Client: A phenylalanine on a target loop sits between my antibody's heavy and light chains. The target is a gammaproteobacterial protein containing a copper type II ascorbate-dependent monooxygenase C-terminal domain.

Target sequence: MHYTPYGKETTDRSQVGVWFYPEGEEPAERMSGNCACIFPFGWDDIPPHDPAFEQVKSITIDREAHLHSFTPHMHFRGKYMRFYADYPDGTTEELINVAKYNYNWQLSYLYKEPKLVPAGTQIRVVGAFDNSSQNPANPDPERTVPWGNESWDEMFFGVVNYKFTDQAGDD

Starting Fv, numbered sequentially along each chain: VH: QVQLQESGPGLVKPSETLSLTCTVSGYSNIDEYVDNWIRQPFGKGLEWMGYIKFDGATNFNPSLKNRVTISRDTSKNQFSLKLSSVTAADTAVYYCARTGGFSGLNYWGQGTTVTVSS VL: DIQMTQSPSSLSASVGDRVTITCRASQDTSKLLNWYQQKPGKAPKLLIYYASSLASGVPSRFSGSGSGTDYTFTISSLQPEDIATYFCQQHYGMTATFGGGTKLEIK

Predicted complex (target, then binder):
């Protein structure tokens, strides 16, 4: 995260820390306006045995904003979740790569200093599910897996916490 | 901003195929959209007919699935509805609509009336 | 196959009244329920998504609540421009189902 998405020279000193997210809190309920979330309507069922079934969802940051955190949420089959910024000038930056997702560790990834992004930045979230027998967390590799609230079904939530730079009042 | 507009014949004869096209224009703020057909018989409620996703995947209302086809022409920014073997019960206003990111239908066309009559 | 029962089918109220409309689903929809307003001769307009979140530009007098199978839509102080038919819609299944609608009239 060290170069400008605008094709102009700039300094980006953003860093991401990792904090544990309390088990049992569903990120989408607190941040429903900030989620690159896939819900059951339009969900692609995860095929049996697929070791890396990918799904993608994006949100657009309508005005200039500071990004504060990312909260990935998948269930037992969650393999990885990657967050990208697709900037208005057509360039792309990888924001964070949660390469080894673990459902048992409910993590949020917070910037030590918030990252500035321009108006019109698209946050594109790519997540993969491992429904193979090689995934020791997989309760049933023979199953076609739907969306569901239970851990043996799946979810795709890519929560992005941000604040517009023109907001007054509380953080 | 996304704009949707339905087009197609307003009159269809019984037993024929109803065919409508939705033209999408303007700036989309999401890439993983779901495009829908919904109908409303006069003085009645809304009936979801089916969708086609940005990647071409489809799903249909089970009560209609043997008669409904939804397809996309990405080169023209269009998606289309075909409803086979129509009867007078298929007379309705037909809407196309797109999700706005949380599975809600934020963008609707104006609707087009289709009458099934000999 | 999720069925939506919306009530009442019609409602008459005065300006300033609190108006409540309900939807019951045949099974748990996990708050994946939306509310729409349809004015005469117009396409529906999304008001509420995810049971309780206001769509952009929707006045704060509109609200939604509920979970599981029971959902409520409320107008806290009815205004003349709220004459419309209101619909709920579930998005929990692979399909979408609308409630039968509530026609709201002002006395």
């Amino acid at each position: 995260m060290h170069y400008t998405p605008y094709g102009k020279e700039t300094t980006d000193r953003s860093q991401v820390g990792v904090w544990f997210y309390p088990e049992g809190e569903e990120p989408a309920e607190r941040m429903s306006g900030n989620c690159a979330c896939i819900f059951p309507f339009g969900w692609d069922d995860i095929p049996p045995h697929d070791p890396a079934f990918e799904q993608v969802k994006s949100i657009t940051i309508d005005r200039e904003a500071h990004l504060h955190s990312f909260t990935p949420h998948m269930h037992f089959r969650g393999k990885y979740m990657r967050f990208y910024a697709d900037y208005p000038d057509g360039t792309t930056e990888e924001l964070i790569n949660v390469a080894k997702y673990n459902y048992n560790w409910q993590l949020s990834y917070l910037y030590k200093e918030p990252k500035l992004v321009p108006a019109g930045t698209q946050i594109r979230v790519v997540g993969a599910f491992d429904n193979s027998s090689q995934n020791p967390a997989n309760p049933d590799p023979e199953r076609t897996v739907p969306w569901g609230n239970e851990s043996w079904d799946e979810m795709f939530f890519g929560v992005v916490n941000y604040k517009f730079t023109d907001q007054a009042g509380d953080d | 901003q996304v704009q949707l507009q339905e087009s197609g014949p307003g009159l269809v004869k019984p037993s024929e195929t109803l065919s409508l096209t939705c033209t999408v224009s303007g700036y989309s703020n999401i890439d993983e959209y779901v495009d829908n057909w919904i109908r409303q018989p006069f003085g009645k409620g809304l009936e979801w007919m089916g969708y086609i996703k940005f990647d071409g995947a489809t799903n249909f209302n089970p009560s209609l699935k043997n008669r409904v086809t939804i397809s996309r022409d990405t080169s023209k920014n269009q998606f289309s509805l075909k409803l086979s073997s129509v009867t007078a019960a298929d007379t309705a206003v037909y809407y196309c609509a797109r999700t706005g990111g949380f599975s809600g239908l934020n963008y609707w066309g104006q609707g087009t009336t289709v009458t099934v009559s000999s | 196959d999720i069925q939506m029962t919306q009530s009442p089918s019609s409602l008459s109220a005065s300006v300033g009244d609190r108006v409540t409309i309900t939807c019951r689903a045949s099974q748990d929809t996990s708050k994946l329920l939306n509310w729409y307003q349809q004015k005469p001769g117009k396409a529906p307009k999304l008001l509420i998504y995810y049971a309780s979140s206001l769509a952009s530009g929707v006045p704060s007098r509109f609200s939604g609540s509920g979970s599981g199978t029971d959902y409520t839509f409320t107008i806290s102080s009815l205004q003349p421009e709220d004459i419309a038919t209101y619909f709920c819609q579930q998005h929990y299944g692979m399909t979408a189902t609308f409630g039968g609608g509530t026609k709201l009239e002002i006395k």

Consultant: That is target Phe41, surrounded by heavy Trp48 and Tyr51 and light His91 and Ala96. All structures and binding outcomes here are computed, not measured. We compare each variant with the parent, the best design so far, and residues without a chain label are the target's.

Client: Heavy Tyr51 rests on Phe41 and Gly42, heavy Phe102 on Cys35 and Phe39. What's the verdict on heavy tyrosine 51 to tryptophan with heavy phenylalanine 102 to isoleucine?

Consultant: Very unfavourable, with far weaker predicted binding. No reliable pose emerges. Tryptophan may crowd Phe41, or isoleucine may fit poorly against Phe39.

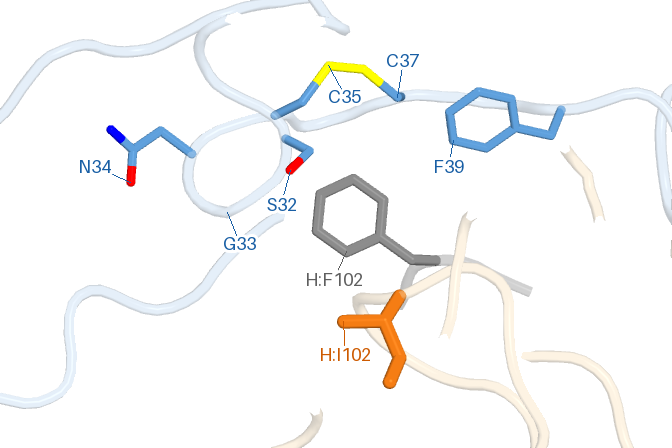
Heavy phenylalanine 102 to isoleucine, overlaid on the parent's pose near Cys35 and Phe39, with the old side chain gray, the new orange and target residues blue. In every panel, a dashed line is a polar contact in that particular model; the description keeps to bonds found in a majority of the models.

Client: Light Tyr92 lies against Pro40 and Trp147. Briefly: light tyrosine 92 to serine and binding?

Consultant: It severely impairs predicted binding, leaving the placement uncertain. Serine is probably too small and polar to cover those two rings.

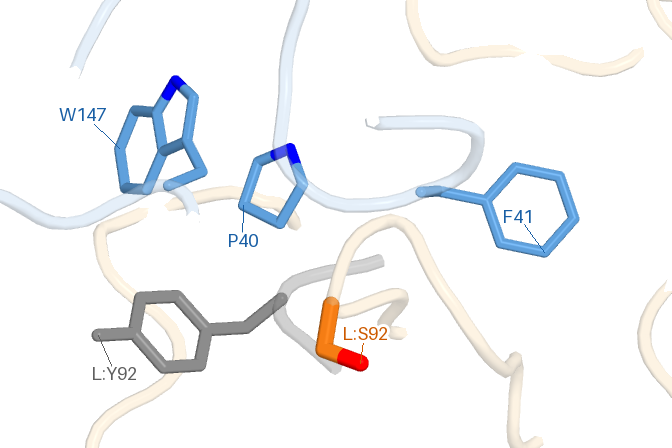
Light tyrosine 92 to serine, overlaid on the parent's pose near Pro40 and Trp147.

Client: Heavy Asp31 hydrogen-bonds to Gln122. Does heavy aspartate 31 to glutamine, with light tyrosine 92 to isoleucine at that Trp147 contact, do anything at all?

Consultant: Yes, it greatly weakens modelled binding, with no dependable pose. Isoleucine is hydrophobic but lacks a flat ring, which may matter, though either mutation could be responsible.

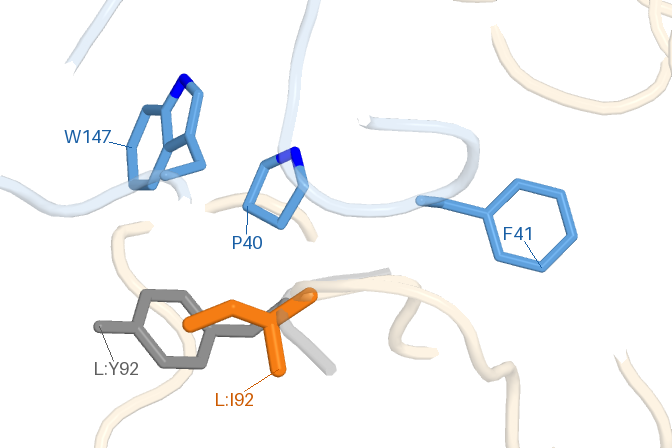
Light tyrosine 92 to isoleucine, overlaid on the parent's pose near Pro40 and Trp147.

Client: Heavy Gly101, in CDR-H3, grazes Cys37 and Lys57. Indicate whether heavy glycine 101 to serine raises, lowers or preserves binding.

Consultant: It raises predicted binding, so this becomes the parent. Serine also brushes Cys35, Phe39 and Ile59, and may fill a small gap or steady the loop.

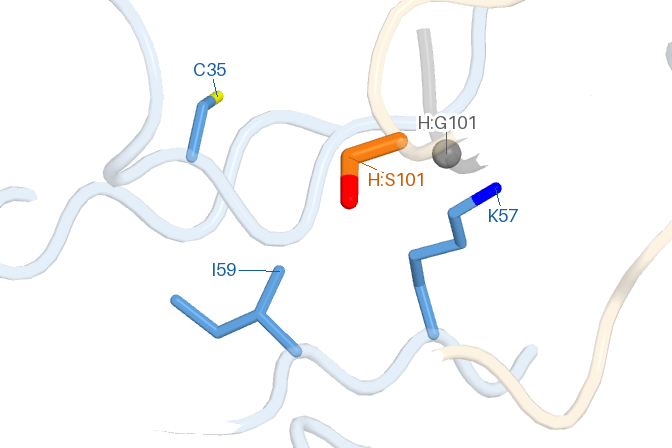
Heavy glycine 101 to serine, with Cys35, Lys57 and Ile59.

Client: Light Ser30 hydrogen-bonds to Asn149, and light Gly93 skims Pro40 and Phe41. Does light serine 30 to tryptophan with light glycine 93 to proline gain or lose affinity?

Consultant: It loses much of its predicted affinity and has no convincing pose. Tryptophan removes a bonding hydroxyl and proline restricts the backbone; either could hurt.

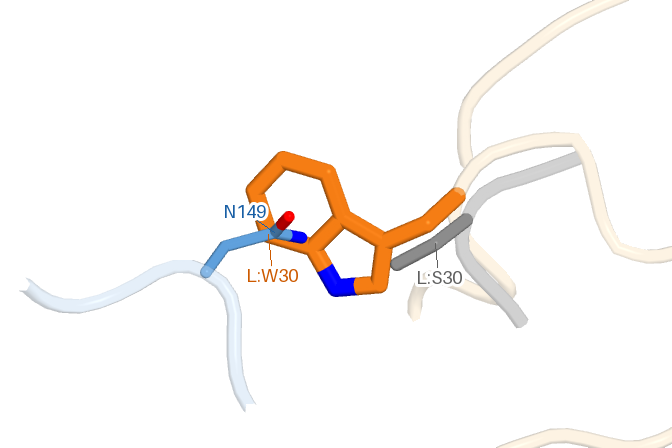
Light serine 30 to tryptophan, with Asn149.

Client: Heavy Phe54 has no lasting contact, and light Met94 just reaches Phe41. Your verdict on heavy phenylalanine 54 to tyrosine with light methionine 94 to glycine?

Consultant: Favourable: computed binding improves, and both carry forward. The tyrosine grazes Val56, the glycine skims Pro40 and Phe41, and light Tyr50 picks up packing against Phe39. The loops may settle better, but neither mutation can be credited alone.

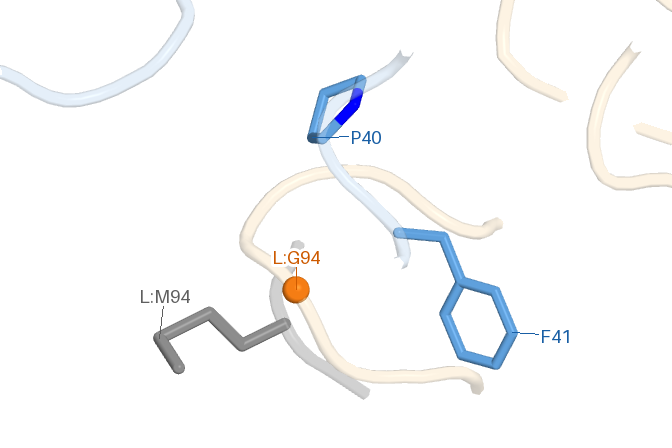
Light methionine 94 to glycine, with Pro40 and Phe41.

Client: Heavy Glu32 lies along Val56, Lys57 and Ser58, hydrogen-bonding to Ser58's backbone and side chain. Briefly: heavy glutamate 32 to arginine?

Consultant: It impairs predicted binding. Arginine instead meets Ile38, hydrogen-bonds to Gln55 and Val56's backbone, and forms a salt bridge with Asp44. Other polar contacts appear, but apparently cannot repay losing the Ser58 bonds, heavy Asn29's bond to Thr60, and packing on Phe39 and Gly42.

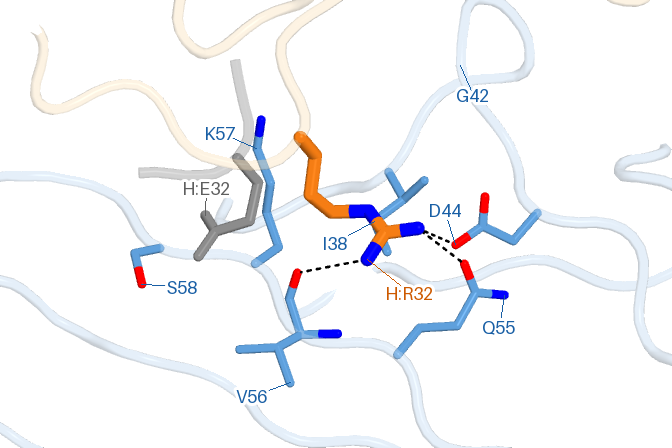
Heavy glutamate 32 to arginine, with Asp44, Gln55, Val56 and Ser58.

Client: Heavy Ser103 sits against Phe41. Does heavy serine 103 to threonine do anything?

Consultant: Yes, it weakens modelled binding. Threonine hardly reaches Phe41, the pose moves, and heavy Glu32 loses its packing and a hydrogen bond at Ser58. The extra methyl may not fit.

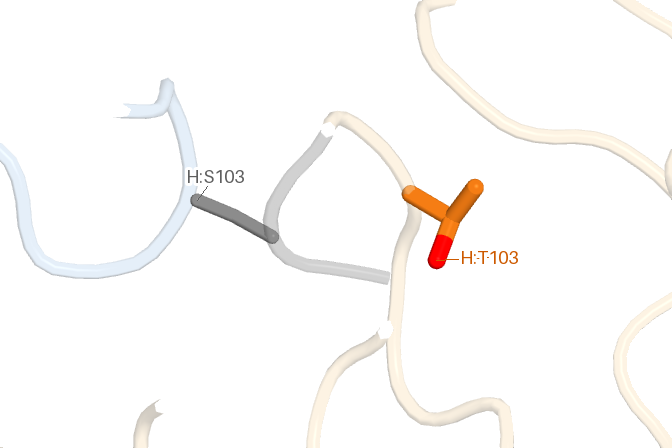
Heavy serine 103 to threonine, with the parent overlaid on the new pose and no target residue near enough to draw.

Client: Heavy Asn36 also touches Phe41. Does heavy asparagine 36 to tryptophan raise, lower or preserve binding?

Consultant: It sharply lowers predicted binding, with no trustworthy pose. The large ring probably takes space Phe41 needs.

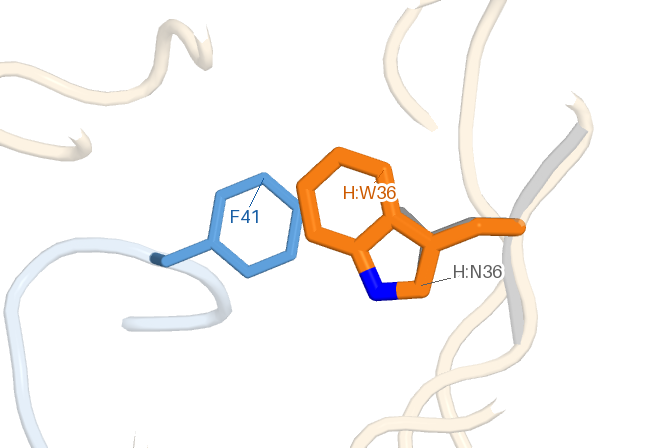
Heavy asparagine 36 to tryptophan, overlaid on the parent's pose beside Phe41.

Client: Light Gly93 now grazes only Pro40. Explain whether light glycine 93 to arginine gains or loses affinity.

Consultant: It loses heavily in the prediction. Arginine merely brushes Pro40 and Pro146, so contacts don't explain it. CDR-L3 may need glycine's flexibility, which would also fit the earlier proline variant.

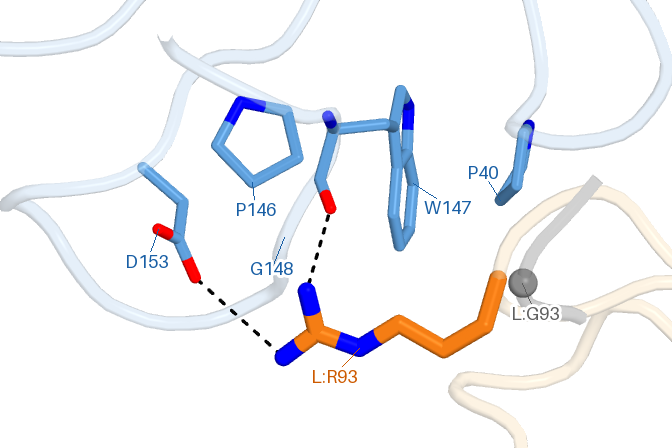
Light glycine 93 to arginine, with Pro40, Pro146 and Trp147.

Client: Heavy Phe102 currently covers Gly33, Cys35 and Phe39. What's the verdict on heavy phenylalanine 102 to glycine?

Consultant: Unfavourable, with weaker computed binding. Glycine keeps no steady contact, and heavy Glu32 stops packing on Ser58, although heavy Asn29 gains a backbone bond to Gln122. Uncovering that hydrophobic patch is the likely cost.

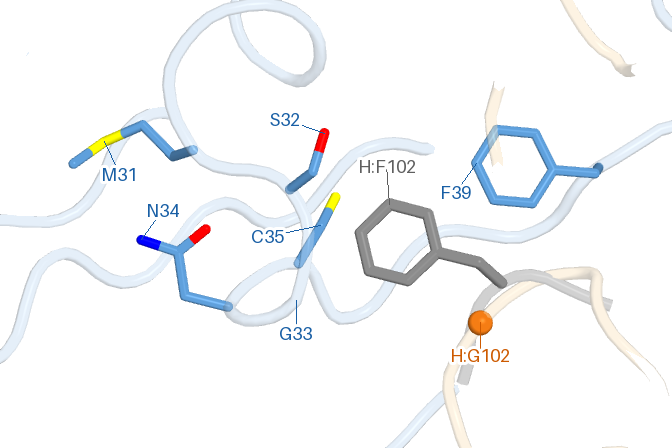
Heavy phenylalanine 102 to glycine, with Gly33, Cys35 and Phe39.

Client: Heavy Val34 only just touches Phe41 and Gly42. Briefly: heavy valine 34 to leucine?

Consultant: It improves predicted binding and joins the parent. Leucine packs against both residues, its extra reach presumably closing a gap.

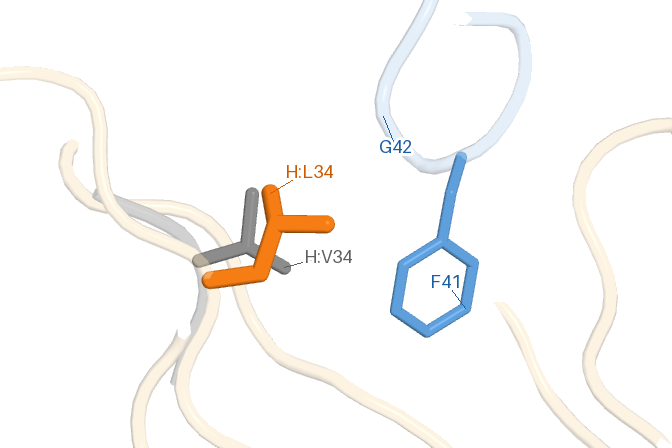
Heavy valine 34 to leucine, with Phe41 and Gly42.

Client: Heavy Asp31 still bonds to Gln122, and light Tyr92 rests on Trp147. Does heavy aspartate 31 to glycine with light tyrosine 92 to phenylalanine change anything?

Consultant: Yes, it weakens modelled binding. Phenylalanine covers Pro40 and Trp147, while glycine only grazes Val56. I suspect the lost Gln122 bond, though this pair alone cannot establish that.

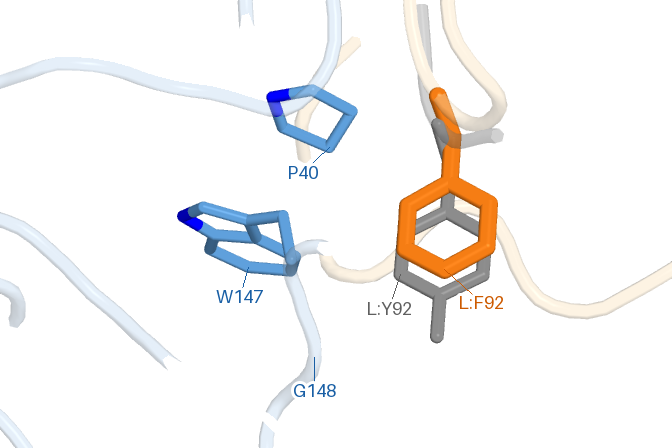
Light tyrosine 92 to phenylalanine, with Pro40 and Trp147.

Client: Heavy Lys53 lies on Gly42, hydrogen-bonds to its backbone and forms a salt bridge with Asp44. Indicate what heavy lysine 53 to glutamine does.

Consultant: It lowers predicted binding greatly, and the pose is unresolved. Neutral glutamine cannot make the salt bridge and may expose the repulsion between Asp44 and nearby heavy Asp55.

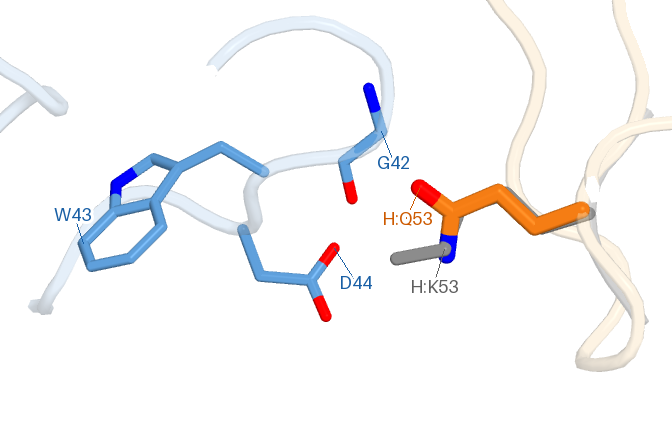
Heavy lysine 53 to glutamine, overlaid on the parent's pose near Gly42 and Asp44.

Client: Back at the Trp147 contact, does light tyrosine 92 to phenylalanine alone gain or lose affinity?

Consultant: Neither; predicted affinity is about the same, and the parent stays. Phenylalanine still packs on Trp147, so the ring seems to matter more than the hydroxyl. That implicates heavy aspartate 31 to glycine in the earlier pair.

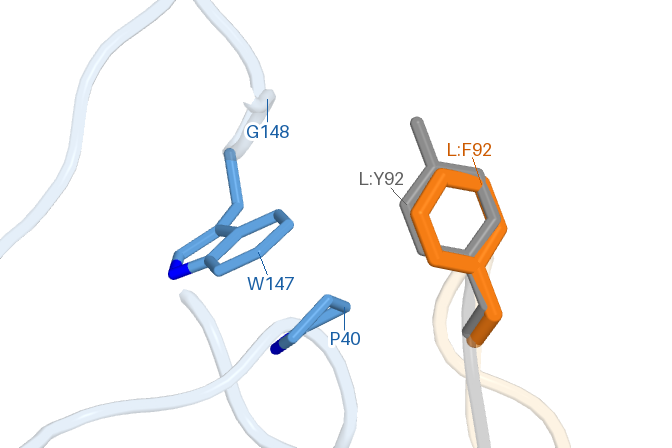
Light tyrosine 92 to phenylalanine alone, with Pro40 and Trp147.

Client: Which design is best overall?

Consultant: The one with heavy Leu34, Tyr54 and Ser101 and light Gly94. Its predicted binding is far better than the starting design's, with a confidently modelled interface.

Its sequence: VH: QVQLQESGPGLVKPSETLSLTCTVSGYSNIDEYLDNWIRQPFGKGLEWMGYIKYDGATNFNPSLKNRVTISRDTSKNQFSLKLSSVTAADTAVYYCARTGSFSGLNYWGQGTTVTVSS VL: DIQMTQSPSSLSASVGDRVTITCRASQDTSKLLNWYQQKPGKAPKLLIYYASSLASGVPSRFSGSGSGTDYTFTISSLQPEDIATYFCQQHYGGTATFGGGTKLEIK

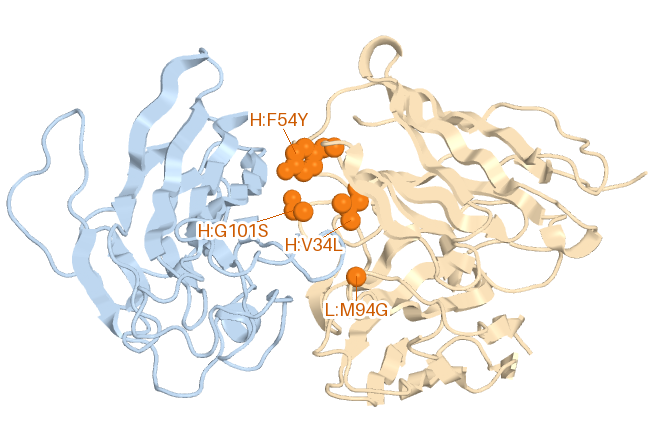
The final complex, target pale blue and binder pale orange, with side chains that differ from the start as orange spheres.

Client: So what does this target want?

Consultant: The predictions favor a snug pocket around Phe41, with leucine at heavy 34, small residues at heavy 36 and 103, and heavy Tyr51 alongside. They favor aromatic rings at heavy 102 against Cys35 and Phe39, and at light 92 against Trp147. Serine suits heavy 101, whose backbone bonds to Lys57 in the final model.

Keep the polar pairings: heavy Lys53 with Asp44, heavy Glu32 with Ser58, and heavy Asp31 with Gln122. Avoid crowding Phe41, stripping those rings, removing or reversing those charges, or replacing light Gly93 with a bulky residue.